Q: The target is TrpR-related protein YerC/YecD, from Bacillales. All structures and outcomes here are computed, not measured: each effect is inferred by comparing how a structure prediction model scores the interfaces.
Target sequence: MDNLYDYKTEQLMKAFLALRTMEECEDFFNDLCTQKEILAFAQRLEVARLLLNGHTYEEIEELTYATYKTISRVRKVLHNQHLKCILNRINSSAQ
Starting design, an 84-residue minibinder: SADAAIETLVKGLKQYLRKNGNLSSAEIRELLQILYDAEEFGKRNGVSPEVMEKLRRLIIQYQFALNEAEEEEEEEEAEAEESQ

The predicted pose of the binder on its target:
């Protein structure tokens, strides 16, 4: 499905692609986002990682504080393969 | 016992959250208040650290649930305003 982009979302994607270091990433997210938003992103990413590693809902709930609703939403998103691909890069990188 | 009362509450509200994915933010706030009151009760009555840790972990889980419900409600409000 084609995404509905405007100038603002395109600029955001370009900003993500311009980040070069962990420090730049941290500074960018801390400047742009609330702590609540950062924690929500981090939780969903960790849920995805645990799902790909075969953890049960109960284990993921315990490790991340995610509700079963959140875990199910992330599981559906993993069907798209995009997030799996990124997580595989992180695991493969020595960086 | 006080330990048993808190442990029963924790198990019940953990199962409740698992089975009820569509709680409103208002409903979650009411449940959080019950959990905060239980935390105060447990501290006053010397409930074991193990049981208090279970309670604290559930409070954190309900806080995440509250944040998610608030985001969903904000999205619904924004969509309704676009219809004007």
């Amino acid at each position: 499905m084609d995404n509905l982009y405007d100038y603002k979302t395109e600029q955001l994607m370009k900003a993500f692609l311009a980040l070069r270091t962990m420090e730049e990433c941290e500074d960018f997210f801390n400047d742009l986002c609330t702590q609540k938003e950062i924690l929500a992103f981090a939780q969903r990413l960790e849920v995805a990682r645990l799902l790909l590693n075969g953890h049960t809902y109960e284990e993921i709930e315990e490790l991340t504080y995610a509700t079963y609703k959140t875990i199910s939403r992330v599981r559906k998103v993993l069907h798209n393969q995009h997030l799996k691909c990124i997580l595989n890069r992180i695991n493969s990188s020595a960086q | 016992s006080a330990d048993a009362a808190i442990e029963t509450l924790v198990k019940g509200l953990k199962q409740y959250l698992r089975k009820n994915g569509n709680l409103s933010s208002a409903e979650i706030r009411e449940l959080l208040q019950i959990l905060y009151d239980a935390e105060e009760f447990g501290k006053r009555n010397g409930v074991s650290p193990e049981v208090m840790e279970k309670l604290r972990r559930l409070i954190i889980q309900y806080q995440f649930a509250l944040n998610e419900a608030e985001e969903e409600e904000e999205e619904e409000e924004a969509e309704a305003e676009e219809s004007q």
The first design makes three substitutions in the binder: isoleucine in place of Lys14, aspartate in place of Gln61 and aspartate in place of Glu72. Lys14, on helix 1, makes only light contact with the target's Glu61 and Glu62. What do the other two do, and how does the design fare?

A: Both are on helix 3. Gln61 hydrogen-bonds to the target's Glu61 and to the backbone of its Ala66, while Glu72 forms salt bridges with the target's Lys69 and Arg73. With all three changed, predicted affinity is much lower, and the starting design remains the current lead. The model finds no pose it trusts, so the new contacts can't be read. One plausible contributor is aspartate 61, which puts a negative charge beside the target's Glu61, but the three substitutions aren't separated.

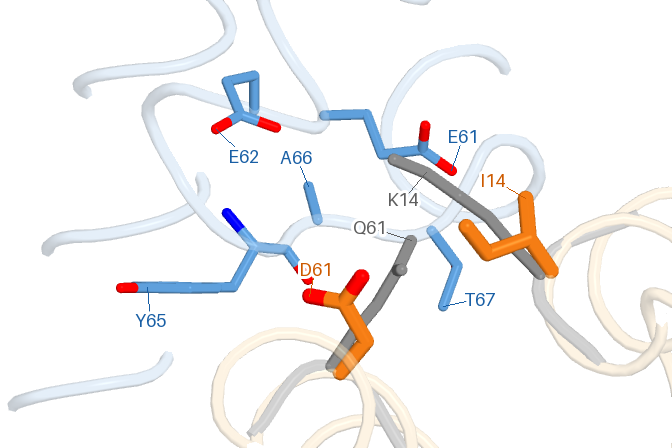
Gln61 and Lys14 of the binder (gray) are replaced by aspartate and isoleucine (orange), with the variant laid onto the earlier design's pose near target residues Glu61, Glu62, Tyr65, Ala66 and Thr67 (blue). Dashes in these pictures mark polar contacts in a single prediction; only those that persist from model to model count as bonds in the text.

Q: Now a single substitution on the current lead: phenylalanine in place of Ile60. This helix 3 residue lies against the target's Tyr65. Does a larger, aromatic side chain suit that spot?

A: By the score, the design is far inferior to the lead, which stands. Again the prediction offers no reliable pose. Phenylalanine is as greasy as isoleucine but bulkier, so the likely difficulty is size: the space beside Tyr65 may not have room for the ring.

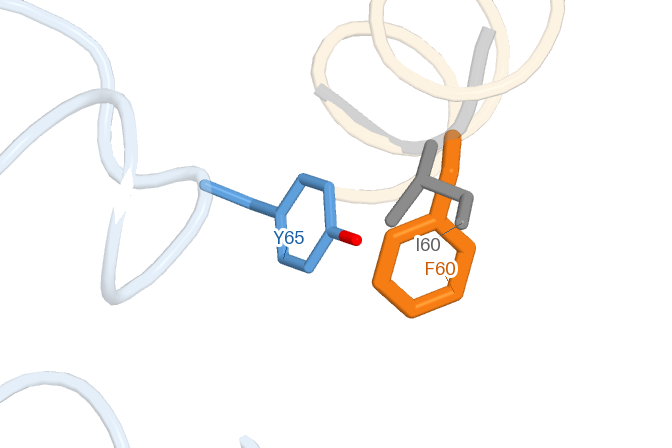
Phenylalanine in place of the binder's Ile60, close to the target's Tyr65.

Q: Next, histidine in place of Gln61, by itself. The glutamine has those two hydrogen bonds, to the side chain of the target's Glu61 and to the backbone of Ala66. Can histidine take over?

A: The modelled interface deteriorates badly, and the lead is unchanged. No dependable pose emerges to show what histidine touches. It is polar too, but its ring has a different shape from glutamine's flexible amide, so it probably can't make the same pair of hydrogen bonds.

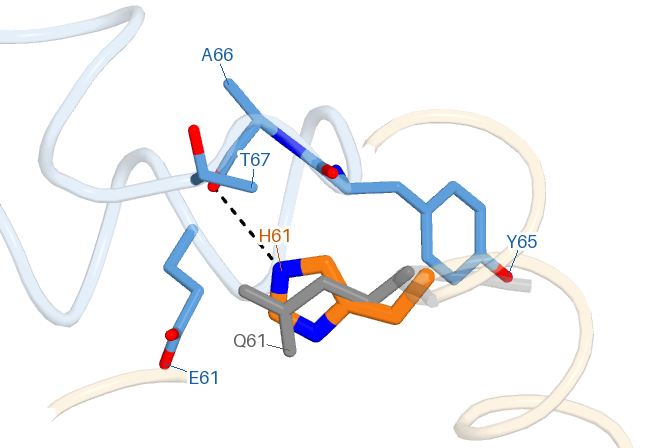
Histidine in place of the binder's Gln61, near target residues Glu61, Tyr65, Ala66 and Thr67.

Q: Further along helix 3, leucine in place of Glu70. The glutamate makes a salt bridge with the target's Lys36. What does swapping charge for grease do?

A: Predicted affinity is lower, though the fall is not among the large ones, and the lead stays. Leucine has no steady contact with the target. An uncharged side chain can't pair with Lys36, which probably accounts for the loss.

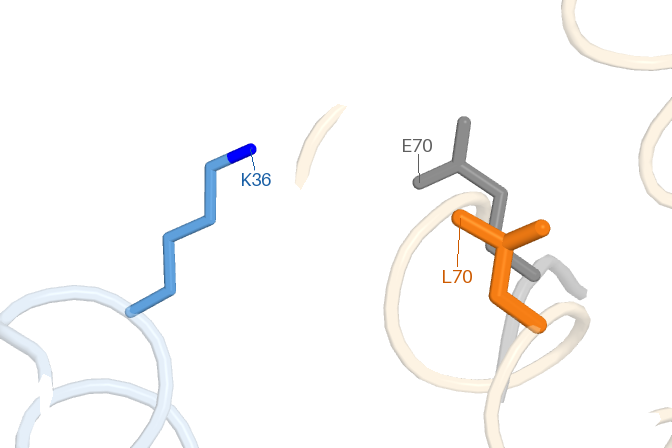
Leucine in place of the binder's Glu70, near the target's Lys36.

Q: And lysine in place of Glu70, which keeps a charge there but reverses its sign?

A: This substitution is expected to reduce affinity as well, so glutamate remains in the lead. Lysine 70 holds no steady contact, and its positive charge would tend to repel Lys36. Contacts shift elsewhere too. The binder's Asn22 gains a hydrogen bond to the target's Lys69, and Gln61 and Tyr62 now rest against Thr67; in exchange, Leu17 lets go of Thr67 and Gly21 loses its backbone hydrogen bond to Lys69.

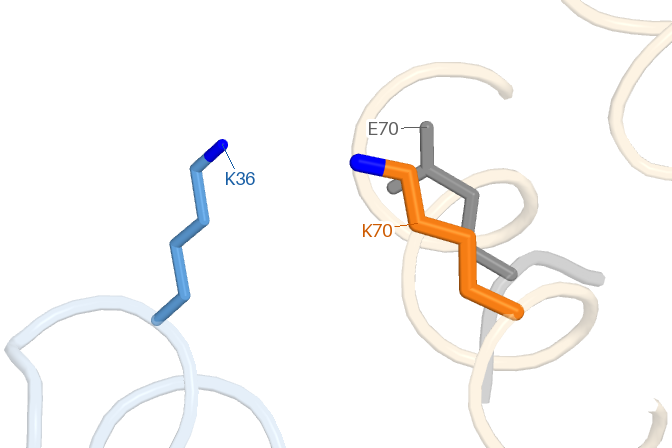
Lysine in place of the binder's Glu70, near the target's Lys36.

Q: Back to Ile60, beside the target's Tyr65. This design has proline in place of Ile60, in the middle of helix 3. What happens?

A: The design is inferior by the score, and isoleucine stays in the lead. Proline still sits against Tyr65, but the neighboring Arg57 no longer hydrogen-bonds to that tyrosine. Proline fits poorly inside a helix, so a local disturbance of helix 3 is a reasonable guess.

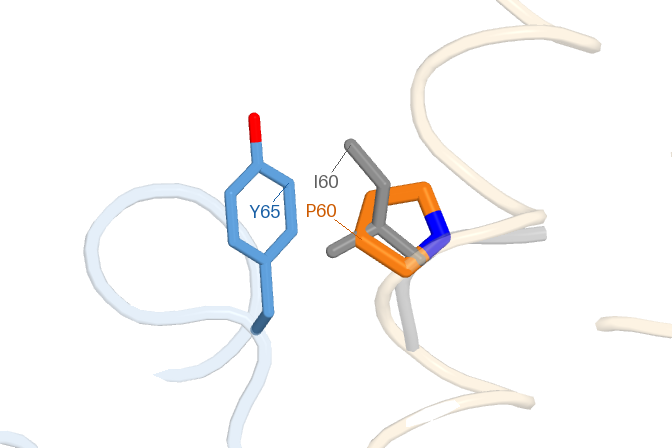
Proline in place of the binder's Ile60, near the target's Tyr65.

Q: Three substitutions together: alanine in place of Gly21, methionine in place of Glu71 and arginine in place of Glu72. Gly21, in the loop after helix 1, gives a backbone hydrogen bond to the target's Lys69. Glu71 has no steady contact, and Glu72 has its salt bridges with Lys69 and Arg73. Do they help as a set?

A: They don't: the modelled interface deteriorates, and none of the three is kept. Yet some contacts look favorable. Alanine 21 keeps the backbone hydrogen bond and also touches Lys69, methionine 71 reaches the target's Glu37 and Ala40, and Asn22 gains a hydrogen bond to Lys69. Arginine 72, however, trades two salt bridges for a like charge close to Lys69. That is the likeliest cost, though the set doesn't prove it.

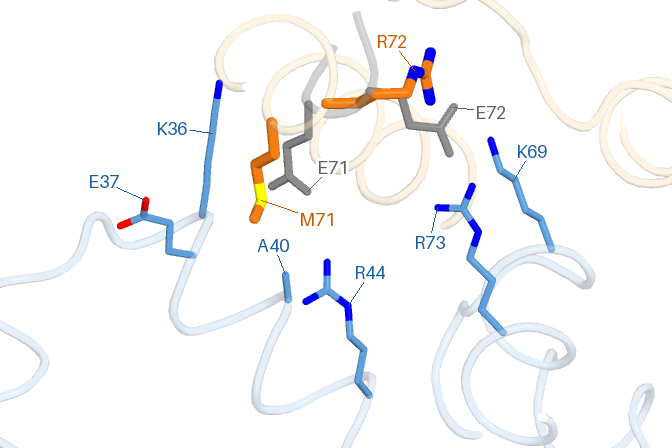
Arginine and methionine in place of the binder's Glu72 and Glu71, near target residues Lys36, Glu37, Ala40, Arg44, Lys69 and Arg73.

Q: On helix 1, glutamate in place of Arg18. The arginine forms a salt bridge with the target's Glu61 and lies against Tyr68. How does the reversed charge do?

A: Predicted affinity drops sharply, and Arg18 stays. The model can't place this variant with any confidence. The probable reason is simple: glutamate brings a negative charge to the target's Glu61, where arginine offered a positive one.

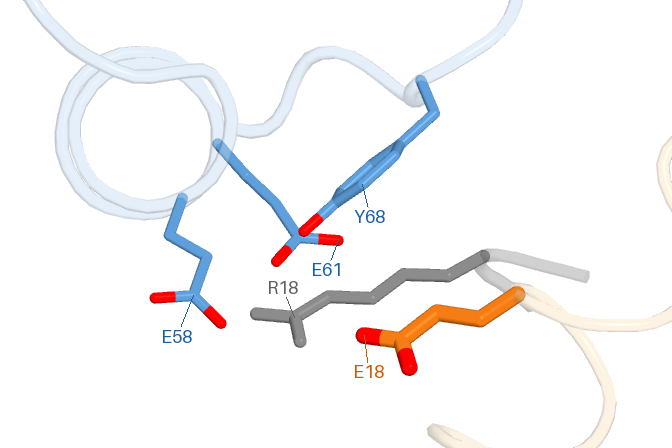
Glutamate in place of the binder's Arg18, near target residues Glu58, Glu61 and Tyr68.

Q: Another set of three: lysine in place of Glu30, alanine in place of Asp37 and aspartate in place of Asn67. The first two positions, on helix 2, have no steady contact with the target. Asn67, on helix 3, sits against the target's Lys36. Does the added acid pay off?

A: Not in this company, as the design scores below the lead, which is retained. Aspartate 67 does gain a salt bridge with Lys36 while still resting against it, and the helix 2 replacements remain out of contact. Elsewhere, Asn22 picks up a hydrogen bond to Lys69, and Gln61 and Tyr62 move onto Thr67, while Leu17 loses Thr67 and Gly21 loses its backbone hydrogen bond to Lys69. Those losses may offset the new salt bridge, but which substitution is responsible can't be told.

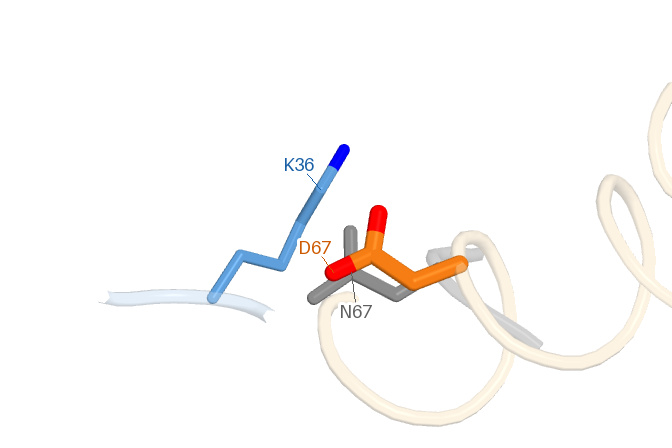
Aspartate in place of the binder's Asn67, near the target's Lys36.

Q: Now histidine in place of Arg18, phenylalanine in place of Arg57 and methionine in place of Ala65. Arg18 has its salt bridge with Glu61 and its contact with Tyr68. What do the other two residues contribute?

A: Arg57, on helix 3, has a salt bridge with the target's Glu62, a hydrogen bond to that residue's backbone, and both a hydrogen bond and close contact with Tyr65. Ala65, on the same helix, only grazes Thr67. The design is far inferior by the score, so the lead keeps all three original residues. No believable pose is returned. Removing two arginines from an acidic patch of the target is a likely cause, though the individual shares are unknown.

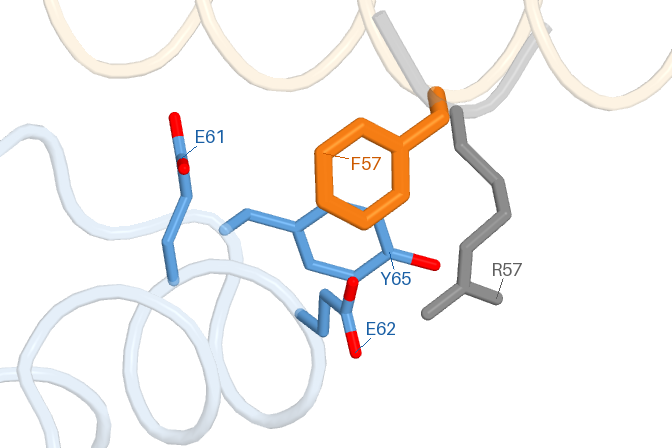
Phenylalanine in place of the binder's Arg57, near target residues Glu61, Glu62 and Tyr65.

Q: Phenylalanine in place of Gly21, alone. The glycine, in the loop after helix 1, has no side chain to offer, only its backbone hydrogen bond to the target's Lys69. What does a large aromatic ring do there?

A: The modelled interface improves, and this design becomes the current lead, so Phe21 is carried forward. The backbone hydrogen bond to Lys69 survives, and the ring adds contact with Tyr68 and Lys69. The gain probably comes from that extra surface, with one aromatic side chain meeting another at Tyr68.

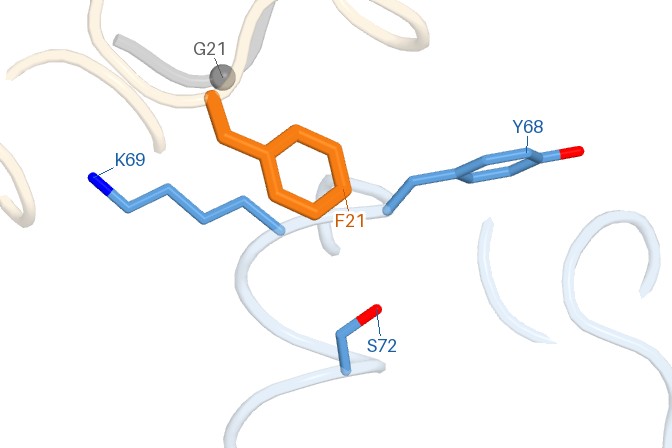
Phenylalanine in place of the binder's Gly21, near target residues Tyr68, Lys69 and Ser72.

Q: With Phe21 in place, three substitutions on helix 3: phenylalanine in place of Ile60, methionine in place of Gln61 and leucine in place of Phe64. Ile60 lies against Tyr65, Gln61 has its hydrogen bonds to Glu61 and the backbone of Ala66, and Phe64 is nestled among the target's Leu39, Gln43 and Tyr65. Does this greasier set work?

A: Predicted affinity is far lower, and the lead is unchanged. This time the contacts are visible. Phenylalanine 60 does rest against Tyr65, and methionine 61 touches Glu61 and Tyr65 but can't replace the glutamine's side-chain hydrogen bonds. Leucine 64 loses Leu39 and only brushes Gln43 and Tyr65. The lost hydrogen bonds and the smaller side chain at 64 both plausibly hurt, in unknown proportion.

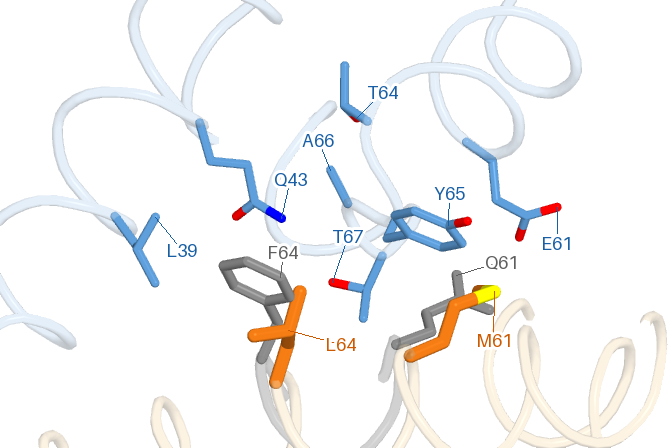
Methionine and leucine in place of the binder's Gln61 and Phe64, near target residues Leu39, Gln43, Glu61, Thr64, Tyr65, Ala66 and Thr67.

Q: Methionine in place of Arg18, aspartate in place of Asn67 and tyrosine in place of Glu72, all in one design. The old residues engage Glu61 and Tyr68, Lys36, and the Lys69 and Arg73 pair, in that order. What is the result?

A: A large loss in predicted affinity, with the lead left as it was. The pose is too uncertain to read. Two residues that make salt bridges, Arg18 and Glu72, give way to uncharged ones, which is a likely part of the trouble, but this design alone can't divide the blame.

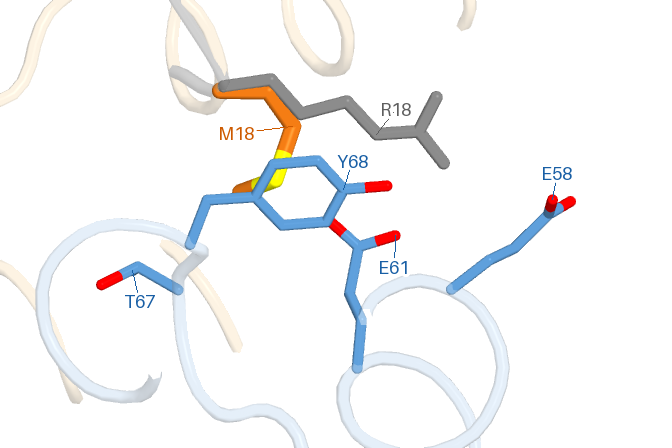
Methionine in place of the binder's Arg18, with the variant laid onto the earlier design's pose near target residues Glu58, Glu61, Thr67 and Tyr68.

Q: Isoleucine in place of Val10, aspartate in place of Phe21 and aspartate in place of Glu72. Val10, on helix 1, has no steady contact. Phe21 covers Tyr68 and Lys69 and keeps its backbone hydrogen bond, and Glu72 bridges to Lys69 and Arg73. How does this compare with the lead?

A: It is inferior by the score, so Val10, Phe21 and Glu72 stay. Aspartate 21 only skims Lys69, having lost both the ring's contacts and the backbone hydrogen bond. Aspartate 72 keeps its salt bridge with Arg73 but not the one with Lys69. Isoleucine 10 stays clear of the target, and Gln61 gains contact with Tyr65. Losing the aromatic surface at 21 is a probable cost, though the substitutions arrive together.

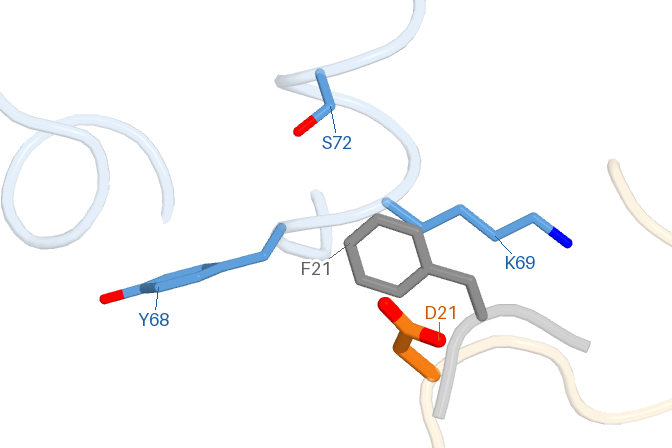
Aspartate in place of the binder's Phe21, near target residues Tyr68, Lys69 and Ser72.

Q: Methionine in place of Arg18, this time as the only substitution. Can a long, uncharged side chain do without the salt bridge to the target's Glu61?

A: It apparently can't. The modelled interface deteriorates greatly, and Arg18 is kept. No trustworthy pose comes out, so methionine's contacts are unknown. Methionine has the length to lie near Tyr68 but no charge to pair with Glu61, which suggests that the positive charge matters here.

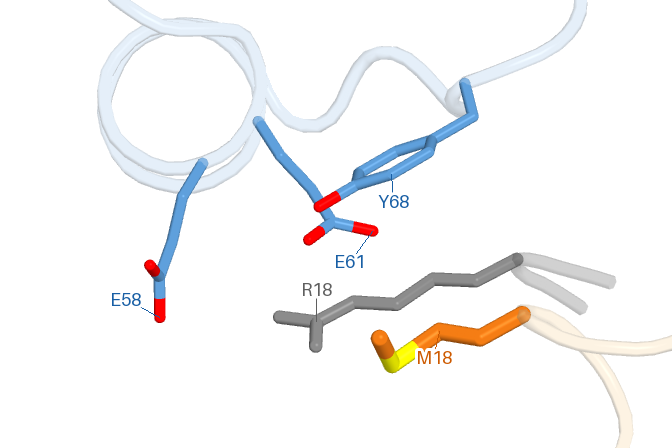
Methionine in place of the binder's Arg18, near target residues Glu58, Glu61 and Tyr68.

Q: Glutamate in place of Asn67, alone. The asparagine rests against the target's Lys36, which already has a salt bridge with the binder's Glu70. Is a second acid useful?

A: The substitution is expected to reduce affinity, and asparagine stays in the lead. Glutamate 67 touches Lys36 and forms a salt bridge with it, but Glu70 loses its own. One charge pair seems merely to replace another, so nothing is gained at Lys36.

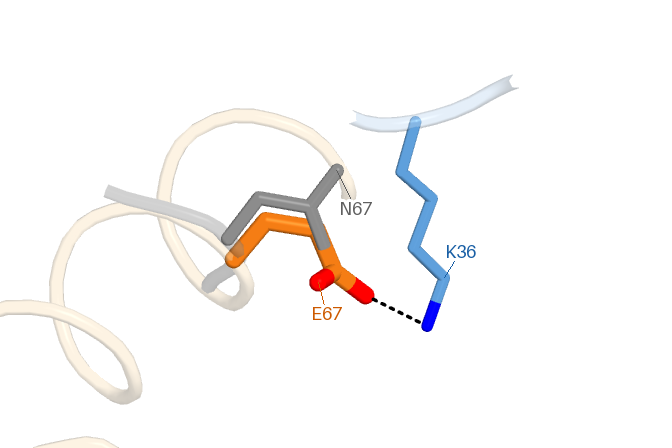
Glutamate in place of the binder's Asn67, near the target's Lys36.

Q: Proline in place of Ala5, threonine in place of Ser24 and aspartate in place of Glu72. Ala5, on helix 1, and Ser24, in a loop, have no steady contact with the target; Glu72 has its salt bridges with Lys69 and Arg73. What does this set do?

A: Predicted affinity is higher, and all three substitutions join Phe21 in a new lead. Aspartate 72 keeps both salt bridges despite being one carbon shorter, while proline 5 and threonine 24 remain away from the target. The listed contacts are therefore the same in kind and don't explain the gain, nor can it be credited to any one of the three.

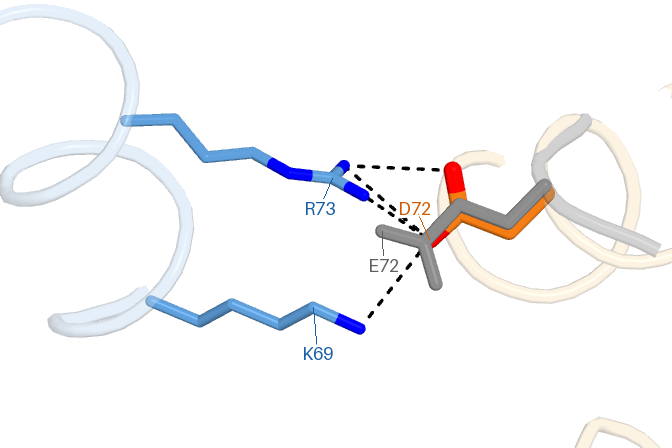
Aspartate in place of the binder's Glu72, near target residues Lys69 and Arg73.

Q: Which design is the overall best, and how does it compare with the start?

A: It is this latest lead, with Pro5, Phe21, Thr24 and Asp72. By the score it is far superior to the starting design, and its modelled interface is a confident one.
Final design: SADAPIETLVKGLKQYLRKNFNLTSAEIRELLQILYDAEEFGKRNGVSPEVMEKLRRLIIQYQFALNEAEEDEEEEEAEAEESQ

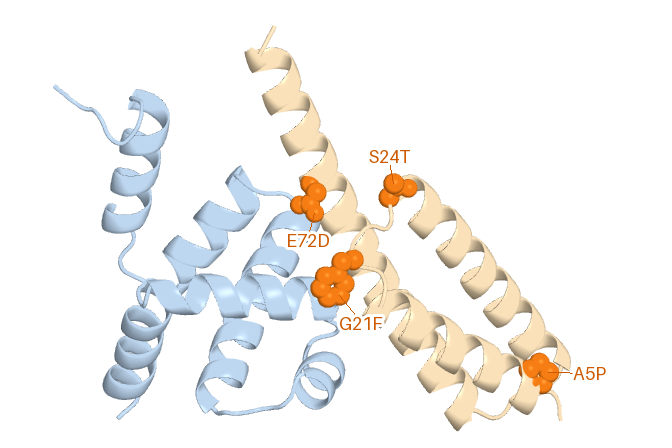
The whole final complex, with the target in pale blue, the binder in pale orange and the side chains that differ from the start shown as orange spheres.

Q: What, then, does this target want from a binder?

A: The predictions favor matching its charges and covering its exposed aromatic residues. On helix 1, position 18 calls for arginine, facing Glu61 and Tyr68: glutamate and methionine each cost a great deal alone. Arg57 plays a similar part at Glu62 and Tyr65, though it is replaced only within a set.

In the loop, position 21 favors a large aromatic side chain over Tyr68 and Lys69. Phenylalanine improves on glycine by itself, while alanine and aspartate appear only in sets that lose.

In the middle of helix 3, position 61 favors glutamine for its paired hydrogen bonds, and histidine alone is a poor substitute. Position 60 favors isoleucine against Tyr65, over either phenylalanine or proline. Phe64 fills the space by Leu39, Gln43 and Tyr65; leucine there looks too small, but it is tried only in company.

Toward the end of helix 3, position 70 wants an acid for Lys36, not leucine or lysine. Asparagine at 67 is better left alone, since glutamate there takes over the salt bridge from Glu70. Position 72 suits an acid facing Lys69 and Arg73. Aspartate appears in both winning and losing sets, so its advantage over glutamate is unproven, and arginine or tyrosine there occurs only in losing sets.

The main things to avoid are acids facing Glu61, positive charges facing Lys36 or Lys69, and the loss of side-chain hydrogen bonds for the sake of more grease. A new contact is not enough if an established one is lost to make it.